Scientist: The target is an oxidoreductase from a leotiomyceta fungus, possibly just one domain of it: MSLPYQKVLLVGATSGIGAALADKLVENGTFVIAAGRRKENLDQFVAKHGNTKAAAAVVDILRLESIPEFAASIIKEHPDLDCVFLNAGV

The starting binder is a nanobody, numbered sequentially along its chain rather than by an antibody scheme: EVQLVESGGGLVQTGGSLRLSCTASGSLSSMNFMGWYRQVPGTQYELVAGIFANGLKMYEDSVKGRFTISRDNAKNTLYLQMNSLKPEDTGMYYCAGHFRGNRGASWGQGTQVTVSS

A model of the two together, with the target as the first chain:
């Protein structure tokens, strides 16, 4: 049974509940683009799952005005993106 | 903004059952995904169970067959039925909701589950 999303961008994926969601999505067959500020943690995520199942994108979530441009660049590289999870909130 | 409040935790013996509830201040139908996460302090969070808007469910391997996630949209409540509890299920359990569009995730304060031998 396939999940409702095949490729997702997950912002805030390097710690907390975001990291847990990212791991479980990949384990269940979703391609996850993990995004956040800490490149080292993103690289560990990709190494754990492999680059055929995961990708990394560095973004400064403190600059909220840059989020639309960031999302546009991800969609250009990944035109099959079908969901965005923002896990940088409360 | 949707607020989430967890309840139903407590102390229970091995083999016992608990039902966790997560009541939202708004409609659950606006969420792409809702999940129960657990943490023992000093460890990473684990997604225990999740449910997508279309009703598809995911479970951590160690809880399959023992835990059941469900939701009641009329009551704006997410549930986790936990049966055959084991000491390794001990932890703080958090409910989180992930919205459609560009809104951030919401999660509650957590409810403690302690399973004694």
């Amino acid at each position: 049974m396939s999940l409702p999303y095949q490729k997702v961008l997950l912002v805030g994926a390097t710690s907390g509940i975001g990291a847990a969601l990212a791991d479980k999505l990949v384990e269940n067959g979703t391609f996850v683009i993990a995004a956040g500020r800490r490149k080292e943690n993103l690289d560990q995520f990709v190494a754990k799952h492999g680059n055929t199942k995961a990708a990394a994108a560095v973004v400064d979530i403190l600059r909220l005005e840059s989020i639309p441009e960031f999302a546009a660049s991800i969609i250009k590289e990944h035109p099959d993106l079908d969901c965005v999870f923002l896990n940088a909130g409360v | 903004e949707v607020q989430l409040v967890e309840s139903g935790g407590g102390l229970v013996q091995t083999g016992g059952s608990l039902r966790l509830s997560c009541t939202a201040s708004g409609s659950l139908s606006s969420m792409n995904f809702m999940g129960w996460y657990r943490q023992v302090p000093g460890t990473q969070y684990e997604l225990v169970a999740g449910i997508f808007a279309n009703g598809l469910k995911m479970y951590e391997d160690s809880v399959k067959g023992r835990f059941t996630i469900s939701r009641d949209n009329a009551k704006n409540t997410l549930y986790l039925q936990m049966n055959s509890l084991k000491p390794e299920d001990t932890g703080m359990y958090y409910c989180a909701g992930h919205f459609r569009g560009n809104r951030g995730a919401s999660w509650g304060q957590g409810t403690q589950v302690t399973v004694s031998s």

Where does it sit?

Colleague: Every structure here is computed, and every verdict on binding is a prediction from the modelled interface rather than a measurement. The nanobody's framework covers a helical patch of the target around Ile17, Ala20, Leu21 and Lys24. CDR2 lies against the target's N-terminal loop, while CDR3 runs beside the strand carrying target Phe85 and Leu86.

Scientist: The first trial is L56I in CDR2, where the leucine rests against target Met1 and Leu3. What happens?

Colleague: The modelled interface improves, making this the incumbent, the design to beat. Ile56 touches target Leu3 but not Met1 in this model. The side chain stays hydrophobic, and the contacts don't explain the gain.

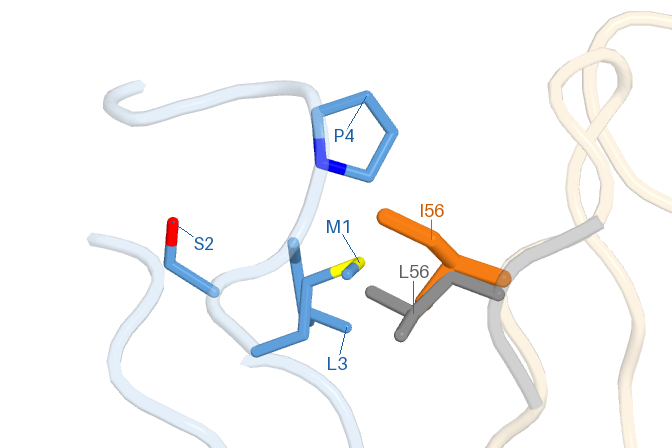
L56I near target Met1, Leu3 and Pro4, with the old side chain gray, the new one orange and target residues blue. Here and below, any dashes link polar atoms that lie close in one sampled model; the text counts only contacts that most of the models share.

Scientist: What about N102W in CDR3? The asparagine only grazes target Leu86.

Colleague: It is expected to help, and joins the incumbent. Trp102 reaches target Leu9, Val11, Ile67, Phe70 and Val84, a hydrophobic pocket spanning strands and a helix. Burying a large aromatic ring there probably drives the gain. Binder Arg100 also picks up target Tyr5, Cys83 and the Asp82 backbone.

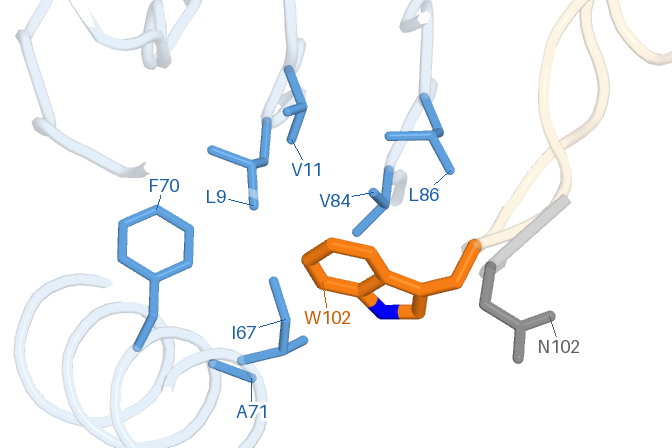
N102W with target Leu9, Val11, Ile67, Phe70 and Val84.

Scientist: Next come N32V and R103I together. Asn32 in CDR1 hydrogen-bonds to target Tyr5, and Arg103 in CDR3 brushes target Leu86.

Colleague: The modelled interface deteriorates, so the incumbent stays. Val32 trades the hydrogen bond for contact with target Phe85, Ile103 remains peripheral, and binder Arg100 leaves target Tyr5 and Cys83. Either swap could be responsible.

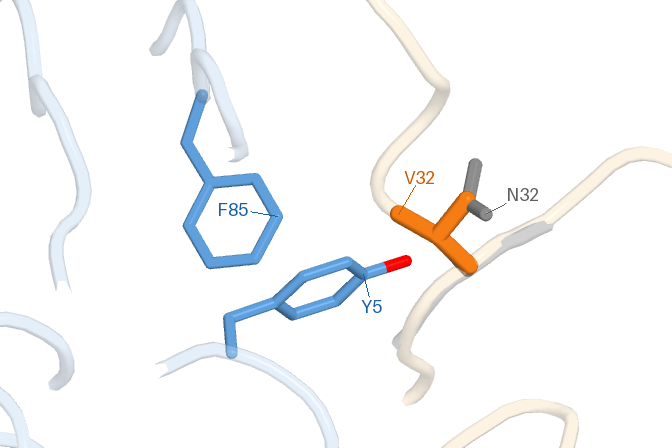
N32V beside target Tyr5 and Phe85.

Scientist: His98 in CDR3 lies against target Leu21 and Phe85. How does H98W fare?

Colleague: It is expected to hurt badly. The tryptophan keeps both partners and adds target Ile17, but binder Leu47 loses target Ala20, and binder Arg100 loses target Tyr5 and Asp82. The larger ring may shift the binder enough to disturb contacts elsewhere.

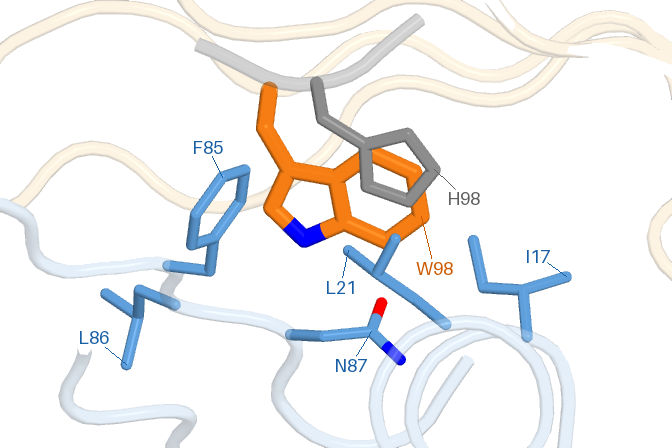
H98W among target Ile17, Leu21 and Phe85.

Scientist: Suppose H98G removes that side chain, alongside F99Y, whose phenylalanine skims target Val84 and Phe85?

Colleague: The modelled interface deteriorates sharply, and the swaps are dropped. The binder can't be placed reliably, so there are no new contacts to trust. Losing the histidine ring is a plausible cause, but the tyrosine's share is unknown.

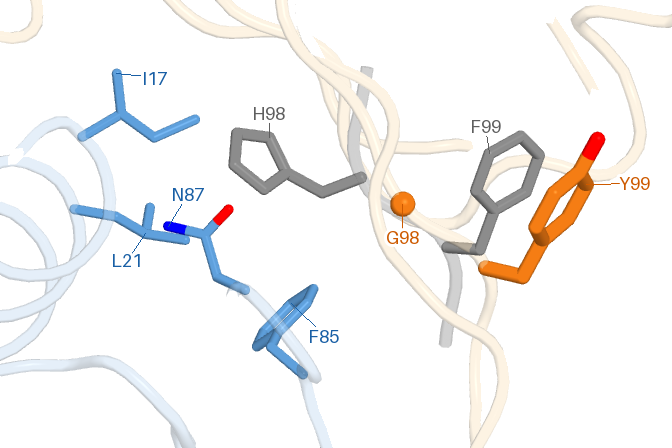
H98G and F99Y with target Ile17, Leu21, Phe85 and Asn87.

Scientist: And R100G? That CDR3 arginine touches target Tyr5 and Cys83 and hydrogen-bonds to the Asp82 backbone.

Colleague: The modelled interface holds about level, and the incumbent keeps its arginine. Gly100 makes only glancing contact with target Val84 and Phe85, while binder Asn32 gains Phe85. The arginine's contacts apparently contribute little, or are readily offset.

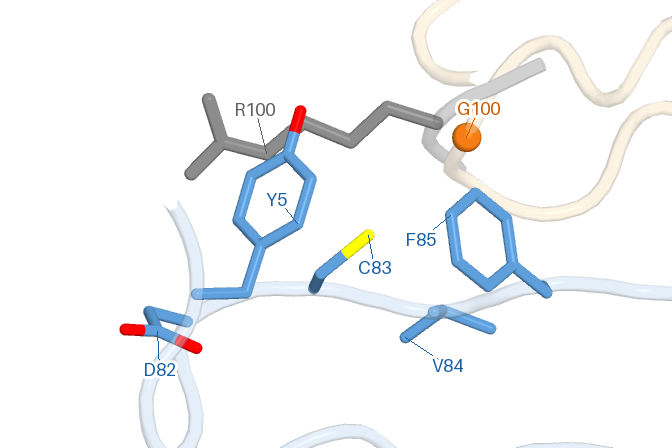
R100G near target Tyr5, Asp82, Cys83, Val84 and Phe85.

Scientist: What does H98A do on its own, replacing the ring against target Leu21 and Phe85 with a methyl group?

Colleague: The modelled interface deteriorates greatly. Ala98 still touches target Phe85 but misses Leu21, and binder Leu47 and Met58 lose target Ala20 and Asn28, respectively. With both larger and smaller residues faring poorly, the position seems to need a close fit.

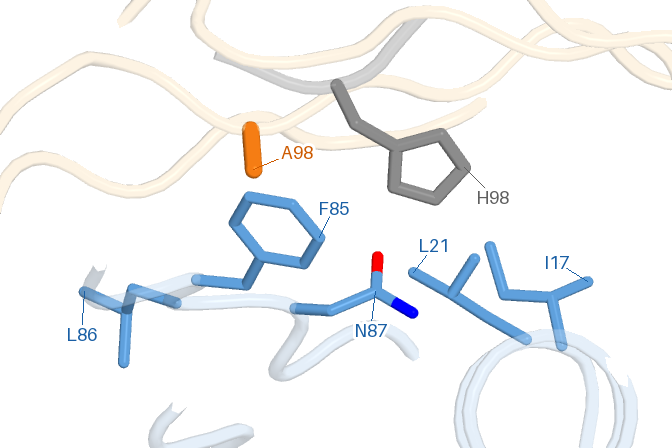
H98A with target Ile17, Leu21 and Phe85.

Scientist: Gly101 in CDR3 forms a backbone-to-backbone hydrogen bond with target Val84. What about G101S?

Colleague: That swap is expected to hurt. Ser101 loses the bond and scarcely reaches target Val84, and binder Arg100 loses its contacts too. Glycine can adopt backbone angles that other residues resist, which may matter in this loop.

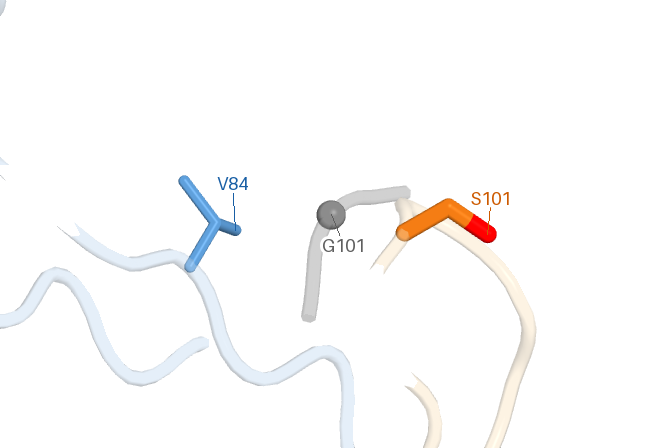
G101S beside target Val84.

Scientist: Now G101F with W102S, changing both the glycine bonded to target Val84 and the tryptophan in the pocket.

Colleague: Together they are expected to hurt. Phe101 keeps the backbone bond and leans on target Val84, so glycine isn't strictly required for that bond. Ser102, however, leaves the pocket and just brushes target Leu86. The vacancy is a likely cost, though this trial can't separate the swaps.

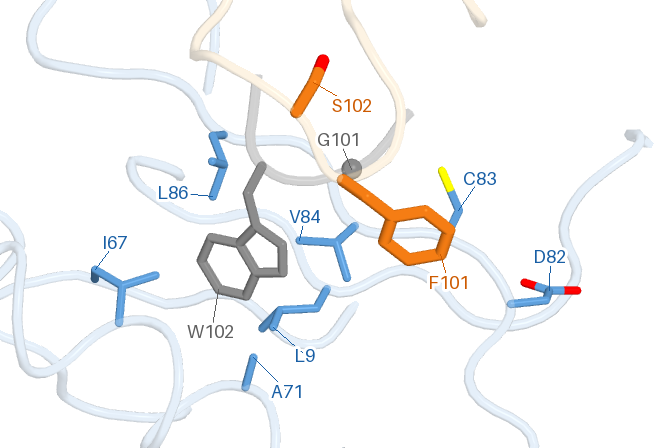
G101F and W102S with target Leu9, Ile67, Val84 and Leu86.

Scientist: How about F33W and G104I? Phe33 in CDR1 touches target Leu21, and Gly104 in CDR3 grazes target Leu86.

Colleague: The modelled interface deteriorates. Trp33 adds target Phe85 and Ile104 settles against target Leu86, but binder Leu47 comes away from target Ala20 and Leu21, and binder Asn32 loses its hydrogen bond. Extra bulk from either swap may unseat the framework.

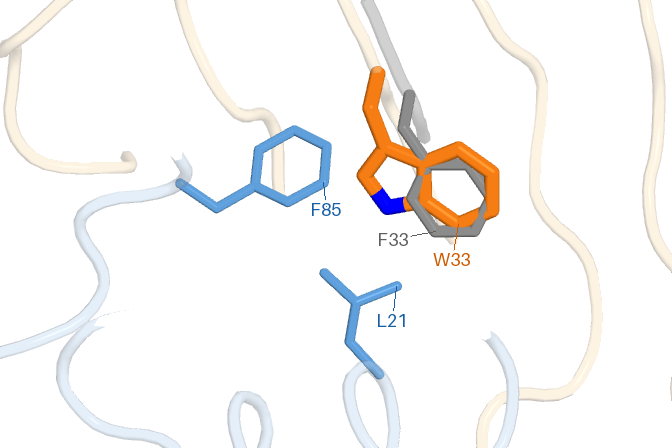
F33W beside target Leu21 and Phe85.

Scientist: Then G101T, by itself, at the glycine bonded to target Val84?

Colleague: It is expected to hurt, leaving the incumbent in place. Thr101 has no lasting contact with the target, and binder Arg100 loses target Tyr5 and Asp82. As with serine, the backbone pairing disappears, suggesting that glycine suits the local loop shape better.

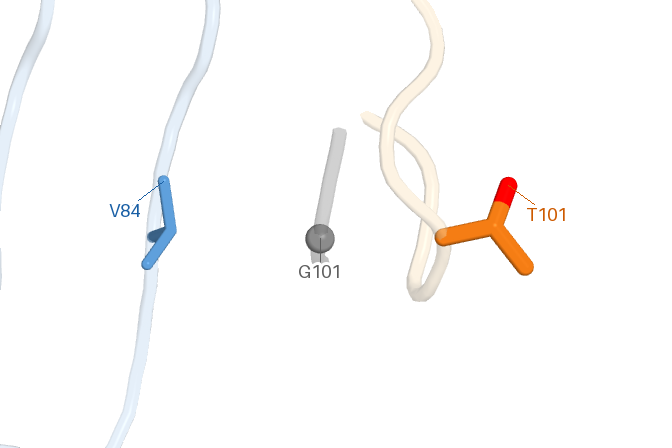
G101T near target Val84.

Scientist: Ala96, at the base of CDR3, only just reaches target Ile17. What comes of A96V?

Colleague: The modelled interface is essentially unchanged, so alanine stays. Val96 makes fuller contact with target Ile17. There seems to be room for it, but little to gain.

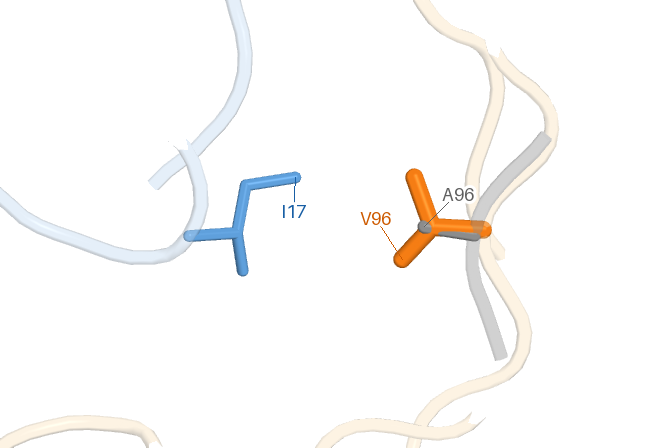
A96V beside target Ile17.

Scientist: And H98D, putting a carboxylate where the histidine meets target Leu21 and Phe85?

Colleague: It is expected to hurt severely. Asp98 keeps target Phe85 and hydrogen-bonds to the Leu86 backbone, but loses Leu21, while binder Leu47 loses target Ala20 and Leu21. A short, charged side chain probably replaces the ring poorly in such hydrophobic surroundings.

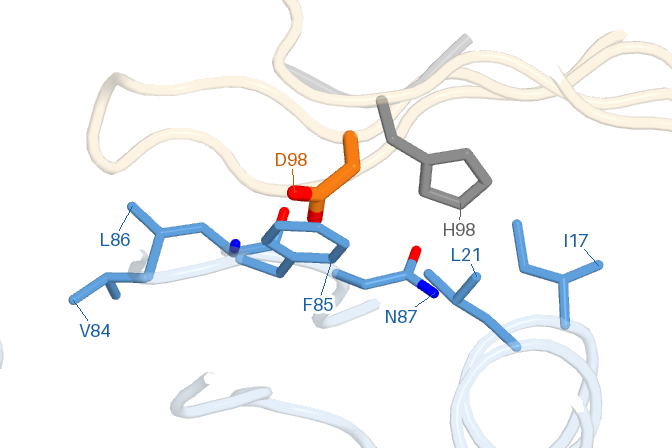
H98D with target Leu21, Phe85 and Leu86.

Scientist: Take N32A with M58I. Asn32 hydrogen-bonds to target Tyr5, and Met58 in CDR2 touches target Leu3, Lys24 and Asn28.

Colleague: The modelled interface improves, and both swaps enter the incumbent. Ala32 nestles against target Tyr5 and Phe85, while Ile58 retains only target Asn28. A small nonpolar group may suit those aromatic rings, but neither swap can take the credit alone. The hydrogen bond is dispensable, at least in this combination.

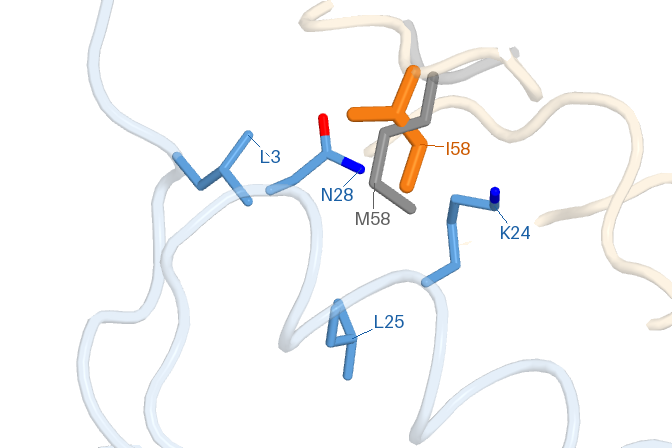
M58I with target Leu3, Lys24, Leu25 and Asn28.

Scientist: What about F52L with W102G? Phe52 in CDR2 covers target Leu3, Pro4 and Tyr5, and Trp102 occupies the pocket.

Colleague: The modelled interface deteriorates steeply. Leu52 keeps the same partners, whereas Gly102 leaves the pocket empty and merely skims target Leu86. That points toward the missing tryptophan, although the leucine could contribute.

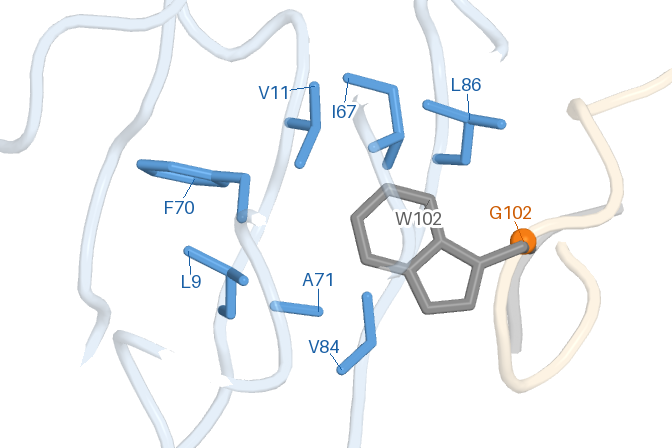
W102G with target Leu9, Val11, Ile67, Phe70 and Val84.

Scientist: And W102Q alone, replacing the ring that meets target Leu9, Val11, Ile67, Phe70 and Val84?

Colleague: It is expected to hurt a great deal. Gln102 finds no stable partner, binder Ala32 loses target Phe85, and binder Arg100 loses target Tyr5 and Asp82. This isolates the tryptophan's importance: a flexible polar amide probably has little to gain in a greasy pocket.

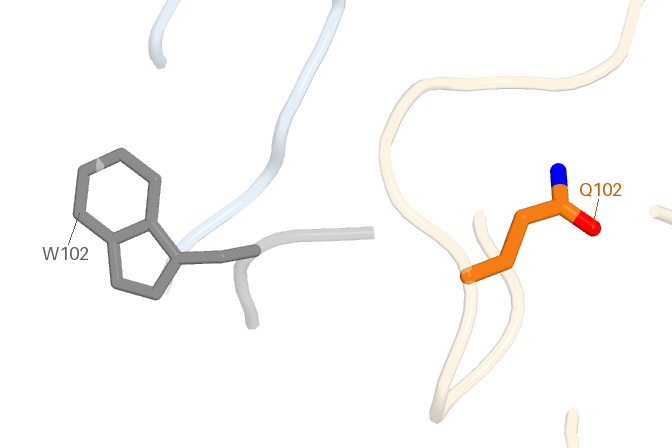
W102Q with the old binder laid onto the new pose and no target residue close enough to draw.

Scientist: In CDR2, Asn54 touches target Pro4 and Ile58 touches target Asn28. How do N54Y and I58Q fare together?

Colleague: The modelled interface deteriorates markedly. Tyr54 still meets target Pro4, and Gln58 even adds a hydrogen bond to target Asn28, though binder Phe52 loses target Leu3. Those changes don't readily explain so large a drop, or show which swap causes it.

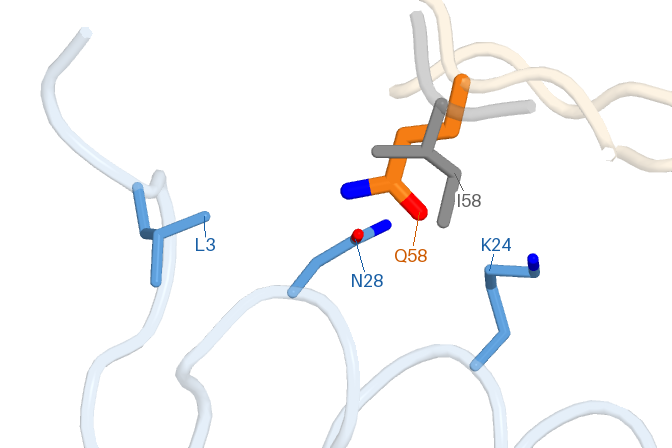
I58Q near target Leu3, Lys24 and Asn28.

Scientist: What does N54R do at that same contact with target Pro4?

Colleague: It is expected to make little difference, and isn't adopted. Arg54 has only a slight contact with target Pro4, and binder Ile56 loses target Leu3. These edge contacts seem to carry little weight.

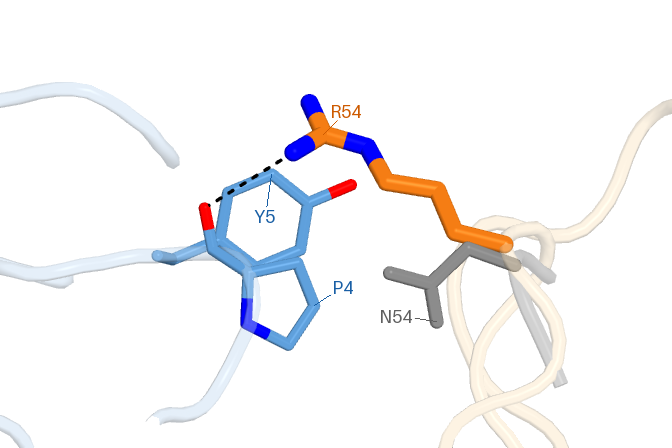
N54R near target Pro4 and Tyr5.

Scientist: Which design comes out best overall?

Colleague: The incumbent carrying N32A, L56I, M58I and N102W. Its modelled interface improves greatly on the start, and its pose is predicted with confidence. The sequence is: EVQLVESGGGLVQTGGSLRLSCTASGSLSSMAFMGWYRQVPGTQYELVAGIFANGIKIYEDSVKGRFTISRDNAKNTLYLQMNSLKPEDTGMYYCAGHFRGWRGASWGQGTQVTVSS

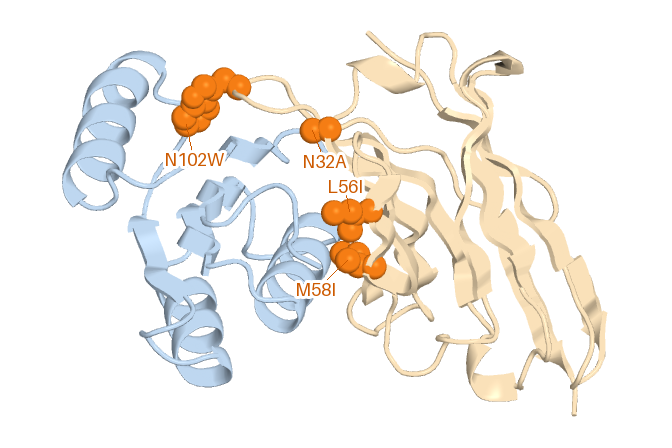
The final complex, with the target pale blue, the binder pale orange and side chains that differ from the start as orange spheres.

Scientist: So what does this target want from a binder?

Colleague: The predictions favor a large aromatic side chain at binder position 102, with tryptophan filling the pocket of target Leu9, Val11, Ile67, Phe70 and Val84. They favor histidine at 98 against target Leu21 and Phe85, and glycine at 101, pairing with the target's Val84 backbone as binder Ala105 does with Leu86.

Around that core, they favor isoleucine at binder 56 and the combination of alanine at 32 with isoleucine at 58. Binder Tyr37, Tyr45, Leu47 and Trp107 cover the patch around target Ile17 and Ala20, and binder Glu60 forms a salt bridge with target Lys24, though no trial probes these framework positions. Binder positions 54, 96 and 100 tolerate their single swaps without benefit.

The predictions argue against small or polar residues at 102, against enlarging, trimming or acidifying His98, and against serine or threonine at 101. They also warn against trusting a new contact on its own, since several designs gain one locally while the modelled interface as a whole deteriorates.